# Fitting a nanobody to a sorting domain

A tyrosine, with its flat ring and polar hydroxyl, sits between an asparagine and a glutamate on one strand of this target. The protein is a secretion system C-terminal sorting domain-containing protein from Ignavibacteriota, possibly just one domain of it.

Target: MPSIDGNYSFELLAGTKNGKVVCFSGGVDTVTTGFTFKEIVPDEFQLFQNYPNPFNPTTSIQFTVGSWQNIILKIYDVLGNEVATLVKEEKPVGNYEVKFNAAKLSSGIYFYQLRAGNYVETKKMLLLK

Starting nanobody: QVQLVESGGGLVQAGGSLTLSCVASGRTSSIDEMGWFRQAPGKEREFVAAISWSGGSTNYADSVKGRFTISRDDAKNTVYLQMNSLKPEETAVYYCAARRSSDLPYGVFYIYYWGQGTQVTVSS

Computed backbone of the complex, before any changes:
């Protein structure tokens, strides 16, 4: 039985006005998430809520970079211990996503923080294994 | 850095055809997918079509299935969108998009790139 469209998936997260994400991946029509890219060329820094949340064990963390800047994205546990550094390098203006795999972490609340110069934003995520 | 340059837009009568192309240049070695979005005046940008780099699998918006075909030429880092049986409501700026990936200890990092767009105008 031949496959009509090849069956491989590619997910491209693109911003919409209402927070919906249009997925490149095959078979997914419109995906409503808690985050979105709103601009082709962003003019500000933004950290979005991870999706899915709660998650098990993978989640996507999206952010935008409004000016060329050193970007630091880290994960902390509830005690404030750093458990991971996801990004630490200079990034040009653009749209970014980390698909985070927490398979080696325990269930619980974690925080993710984006730092870019004077911009600092922290959000909470819930791992439910 | 990846640069994307679209071409092939223009004016066409309803029922006509156009082929768009998008050339990727720069740090293209880890591009894992490319595709097309479009934005009509006063509307939100919408997905049109995408093609994966590793398997060539395709995905299309329901509104264009059967009429549009996405394809690629790996040697030229180019993706094509063949648009047949065009309708006036498909008048829009068409944007090429690409996704690069890199592995992380805890997952995968994606970077999204956009072209500047090419205008397609379908007259009735």
């Amino acid at each position: 039985m031949p496959s009509i469209d090849g069956n491989y998936s590619f997910e491209l997260l693109a911003g919409t006005k209402n927070g919906k994400v249009v997925c490149f991946s095959g078979g997914v029509d419109t995906v409503t998430t808690g985050f979105t890219f709103k601009e082709i060329v962003p003019d500000e820094f933004q950290l979005f809520q991870n999706y899915p949340n709660p998650f098990n064990p993978t989640t996507s963390i999206q952010f935008t970079v409004g000016s060329w800047q050193n970007i630091i994205l880290k994960i902390y546990d509830v005690l404030g211990n750093e458990v991971a550094t996801l990004v630490k390098e200079e990034k040009p203006v653009g749209n970014y996503e980390v698909k985070f795999n927490a398979a080696k972490l325990s269930s619980g609340i974690y925080f993710y923080q984006l730092r870019a110069g004077n911009y600092v934003e922290t959000k909470k995520m819930l791992l439910l294994k | 850095q990846v640069q994307l340059v679209e071409s092939g837009g223009g004016l066409v009568q309803a029922g006509g055809s156009l082929t768009l192309s998008c050339v990727a240049s720069g740090r293209t070695s880890s591009i894992d997918e490319m595709g097309w979005f479009r934005q009509a005046p006063g509307k939100e940008r919408e997905f049109v079509a995408a093609i994966s780099w590793s398997g060539g699998s395709t995905n299309y918006a329901d509104s264009v299935k059967g009429r549009f075909t996405i394809s690629r030429d790996d040697a030229k880092n180019t993706v094509y969108l063949q648009m047949n049986s065009l309708k006036p409501e498909e008048t829009a700026v068409y944007y090429c998009a690409a996704r690069r990936s890199s592995d992380l200890p805890y997952g995968v990092f994606y970077i999204y790139y956009w072209g500047q767009g090419t205008q397609v105008t379908v007259s009735s």

Every structure and every shift in binding here comes from computation, with nothing measured. Residues are numbered sequentially along each chain, without an antibody numbering scheme. Each step alters the nanobody and is compared with the baseline, the best design so far. The starting design cannot be placed reliably on the target, so its residues have no known partners.

## Across the binding loops

Is p.Tyr112Phe, which removes a hydroxyl from CDR3, predicted to be better, worse or the same as the baseline?

Worse. The variant also lacks a reliable placement, so no contact explains the loss.

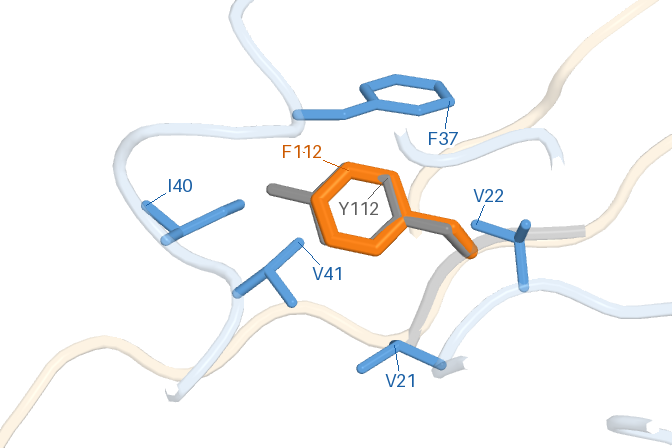
The change p.Tyr112Phe near target Phe37 and Ile40, with the old side chain gray, the new one orange and target residues blue. Here and below, any dashes link polar atoms that lie close in one sampled model; a bond that most other predictions lack is treated as absent in the text.

Good or bad for predicted binding: p.Gly107Asn, also in CDR3?

Bad. Docking stays uncertain. Glycine allows backbone shapes that most residues resist, and the loop may use that freedom.

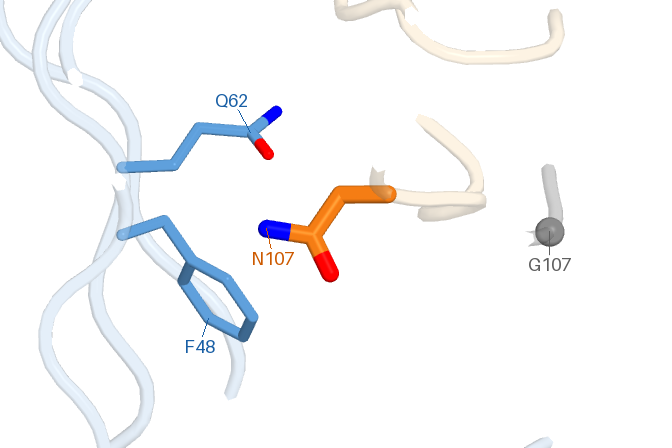
The change p.Gly107Asn with target Phe48 and Gln62.

Compare p.Met34Leu, in CDR1, with the baseline: which is expected to bind more tightly?

The baseline. Neither has a settled position. This residue usually faces a nanobody's core, so leucine might disturb the loop's support.

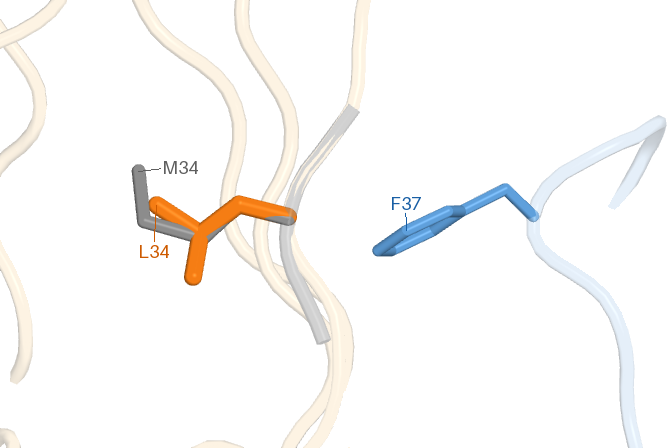
The change p.Met34Leu with target Phe37.

Would p.Ser57Arg in CDR2, together with p.Tyr106Leu in CDR3, make a stronger or weaker candidate?

Weaker, the prediction suggests. No dependable interface appears, and the added charge cannot be judged apart from the lost ring.

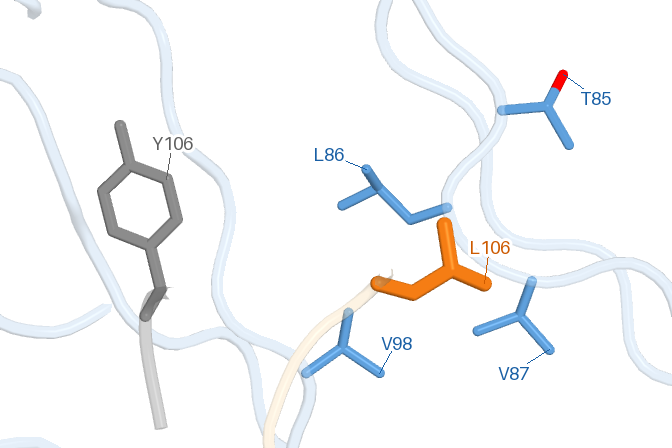
The change p.Tyr106Leu with target Thr85, Leu86, Val87 and Val98.

What does p.Leu104Phe, in CDR3, do to predicted affinity?

It lowers it. The larger, flatter side chain may fit poorly, though the complex is too uncertain to show how.

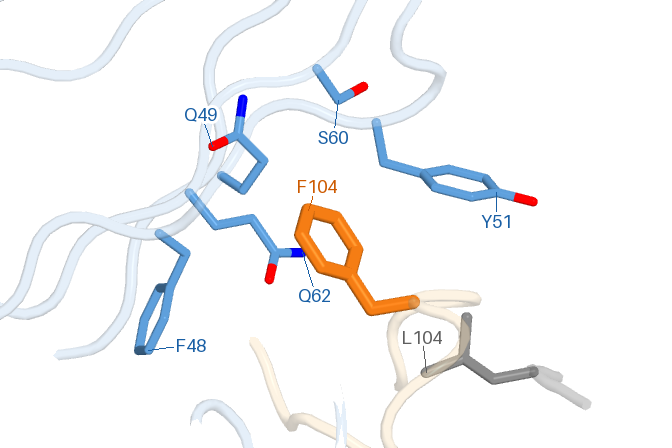
The change p.Leu104Phe with target Phe48, Tyr51 and Gln62.

Does p.Glu33Arg, a charge reversal in CDR1, come out better, worse or the same in predicted binding?

Worse. The arginine has no trustworthy partner, so this says little about which charge the target prefers.

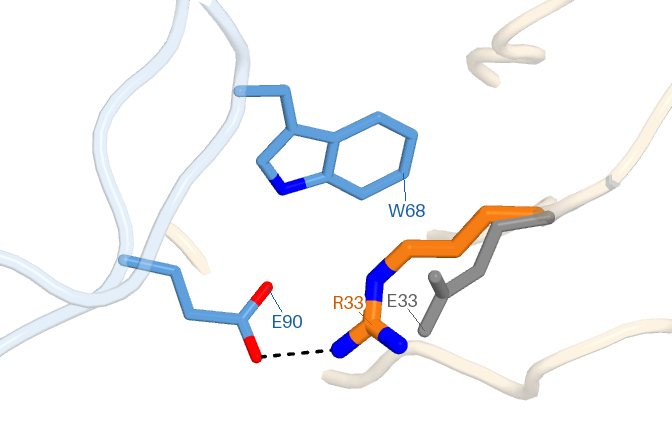
The change p.Glu33Arg with target Trp68 and Glu90.

Is p.Ser57Ile in CDR2, paired with p.Phe109Tyr in CDR3, good or bad for modelled binding?

Bad. The binder remains unplaced, and either the greasier CDR2 or the added hydroxyl could be responsible.

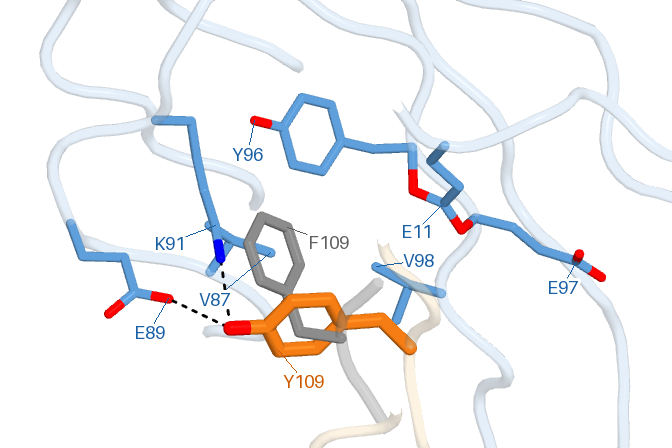
The change p.Phe109Tyr with target Val87, Lys91, Tyr96 and Val98.

Which is predicted to hold the target more tightly, the baseline or a variant with p.Asn59Thr in CDR2 and p.Val108Gln in CDR3?

The baseline, still the starting sequence. The variant's placement is unresolved, leaving the cause unknown.

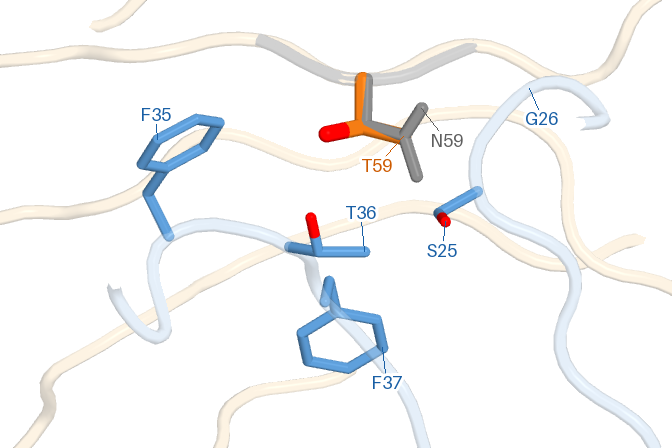
The change p.Asn59Thr with target Phe35, Thr36 and Phe37.

Would p.Ile111Gln, which makes a CDR3 side chain polar, give a stronger or weaker candidate?

Far stronger, by prediction, and it becomes the baseline. The nanobody now takes a credible position, with Gln111 resting against target Tyr96 and hydrogen bonding to it. Isoleucine's side chain cannot make such a bond, so the amide plausibly helps fix the loop in place.

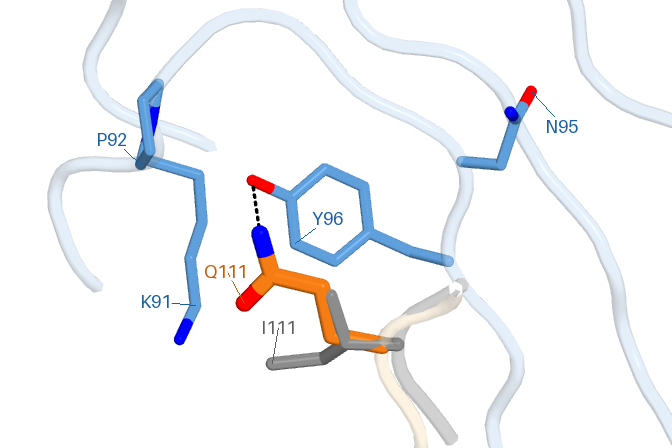
The change p.Ile111Gln with target Lys91, Pro92, Asn95 and Tyr96.

## The target's N-terminal segment and the strand around Lys99

The change p.Gly35Leu falls at the end of CDR1, where the glycine only grazes target Phe10. What does it do to predicted affinity?

It lowers it sharply, and the defined placement disappears. There is probably no room for leucine, whether against the target or within the nanobody.

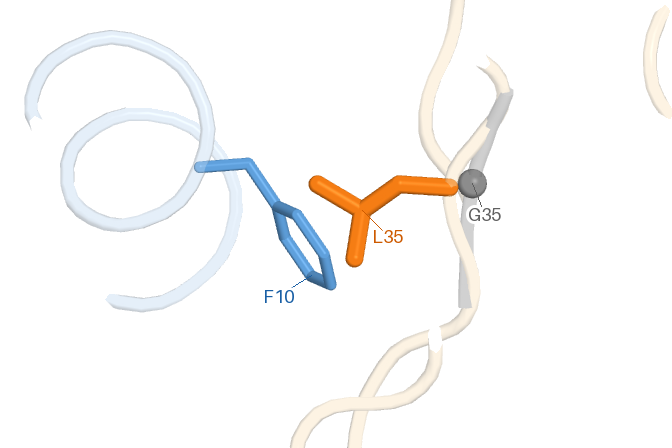
The change p.Gly35Leu with target Phe10.

In CDR3, p.Val108Ile enlarges a residue whose backbone hydrogen bonds to that of target Lys99. Is predicted binding better, worse or the same?

About the same, so the baseline keeps valine. Ile108 retains the bond and also leans against Lys99 as the binder shifts. The backbone link, which either residue supplies, seems to matter more than the extra packing.

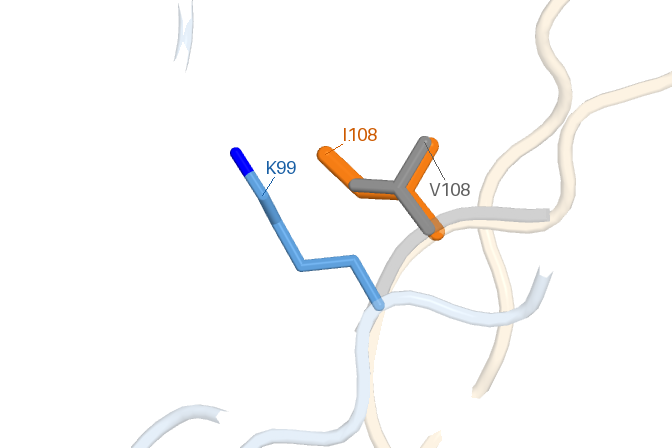
The change p.Val108Ile with target Lys99.

The change p.Arg99Gln replaces the nanobody's own residue 99, in CDR3. This arginine hydrogen bonds to target Ser9 and the backbone of Asp5, and lies against Ser9 and Phe10. Good or bad for predicted binding?

Very bad. The complex loses its clear arrangement. Glutamine is shorter and uncharged, and likely cannot span the same partners.

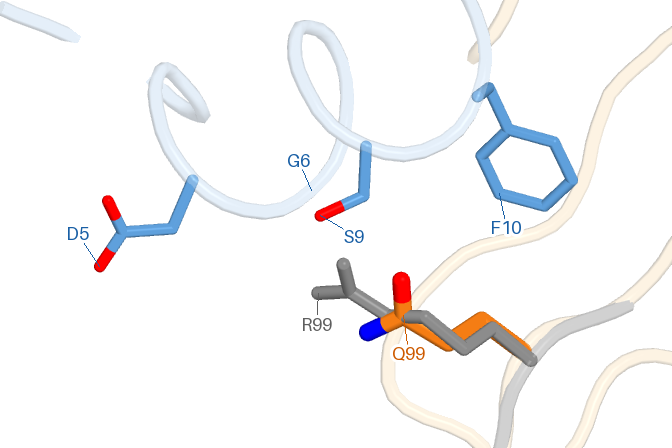
The change p.Arg99Gln with target Asp5, Gly6, Ser9 and Phe10.

## The nonpolar patch and its neighboring strand

With p.Leu104Ile, a CDR3 residue that just brushes target Leu86 and Val98 has its branch moved closer to the backbone. Which is expected to bind more tightly, variant or baseline?

The variant, which becomes the baseline and keeps Gln111. The binder shifts, and Ile104 settles against both Leu86 and Val98. Shape appears to count here more than size, since the isomer helps while the bulkier phenylalanine hurts in the starting design.

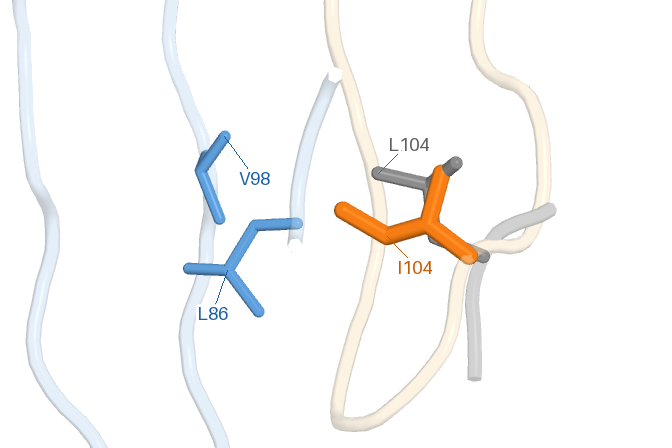
The change p.Leu104Ile with target Leu86 and Val98.

Now p.Phe109His and p.Tyr112Glu come together in CDR3. Phe109 touches target Phe63, Val87, Lys91, Tyr96 and Val98. Tyr112 lies against target Phe37 and Asn95, pairs its backbone with Asn95's, and hydrogen bonds to Glu97. Stronger or weaker candidate?

Much weaker, the prediction indicates, with no reliable docking left. Histidine may be too polar for the largely nonpolar patch, and glutamate may repel Glu97. Either or both could cause the loss.

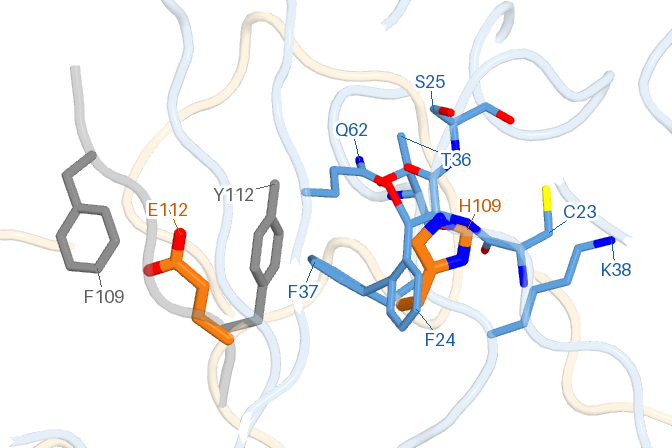
The changes p.Phe109His and p.Tyr112Glu with target Phe24, Thr36, Phe37 and Gln62.

Consider p.Glu33His with p.Ile104Met. Glu33, in CDR1, has no lasting target contact, while Ile104 sits against Leu86 and Val98. What does the pair do to predicted affinity?

It lowers it greatly. Yet in the shifted complex, His33 hydrogen bonds to target Asn7 and meets Phe10, and Met104 keeps isoleucine's partners. The contacts do not explain the drop, and neither change can be blamed alone.

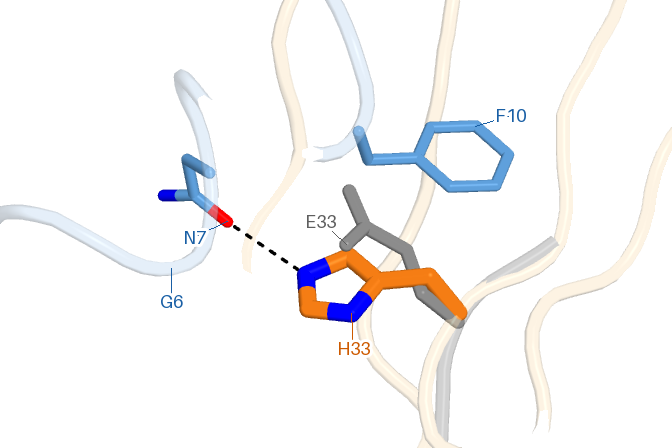
The change p.Glu33His with target Gly6, Asn7 and Phe10.

Take p.Gly55Asp with p.Phe109Leu. Gly55, in CDR2, makes no consistent contact, while Phe109 covers the patch around target Phe63, Val87 and Tyr96. Is predicted binding better, worse or the same?

Better, and both changes join the baseline. Asp55 likewise finds no regular partner. As the binder shifts, Leu109 stays against Phe63, Val87 and Tyr96 but leaves Lys91 and Val98. A smaller nonpolar side chain may seat more comfortably, although an indirect effect of aspartate cannot be excluded.

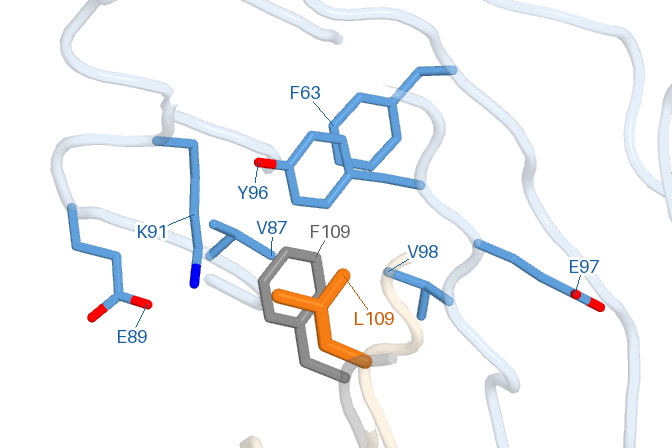
The change p.Phe109Leu with target Phe63, Val87, Tyr96 and Val98.

Here p.Ser57Glu accompanies p.Tyr110Gly. Ser57, in CDR2, has no persistent partner. Tyr110, in CDR3, pairs its backbone with that of target Glu97 and lies against Glu97 and Lys99. Good or bad for predicted binding?

Very bad, and the placement becomes uncertain. Glycine removes the ring and may loosen the paired backbone, but the new CDR2 charge could also contribute.

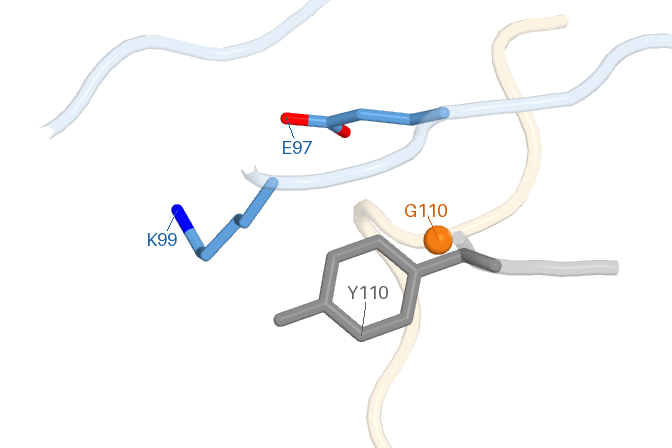
The change p.Tyr110Gly with target Glu97 and Lys99.

## What the target wants

The best design carries p.Gly55Asp, p.Leu104Ile, p.Phe109Leu and p.Ile111Gln. Its predicted binding is far better than the start's, and its modelled interface is moderately confident.

Final nanobody: QVQLVESGGGLVQAGGSLTLSCVASGRTSSIDEMGWFRQAPGKEREFVAAISWSDGSTNYADSVKGRFTISRDDAKNTVYLQMNSLKPEETAVYYCAARRSSDIPYGVLYQYYWGQGTQVTVSS

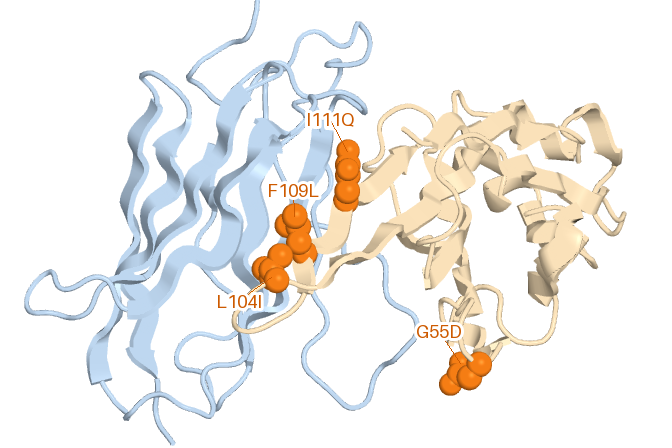
The whole final complex, with the target pale blue, the nanobody pale orange and side chains that differ from the start as orange spheres.

The predictions favor a CDR3 that runs alongside a target strand. The backbones of binder Tyr106, Val108, Tyr110 and Tyr112 hydrogen bond to those of target Asn101, Lys99, Glu97 and Asn95, respectively. Framework residues add support, with binder Arg45, Tyr95 and Trp114 meeting target Ile40.

Among side chains, the clearest predicted gain comes from glutamine at binder position 111, which both touches and hydrogen bonds to target Tyr96. Medium-sized nonpolar residues suit the neighboring surface: isoleucine at 104 against target Leu86 and Val98, and probably leucine at 109 against Phe63, Val87 and Tyr96. Position 108 accepts valine or isoleucine.

The predictions also favor keeping the binder's tyrosines: Tyr106 against target Ala84, Leu86, Phe100 and Leu105, Tyr110 across Glu97 and Lys99, and Tyr112 with its bond to Glu97. The evidence for 106 and 110 comes only from paired changes.

They argue against adding bulk at binder Gly35 or replacing Arg99, even though neither is a steady contact in the final model. More tentatively, they disfavor polar rings at 109, acid at 112 and glycine at 110. Extra contacts alone do not ensure better predicted binding.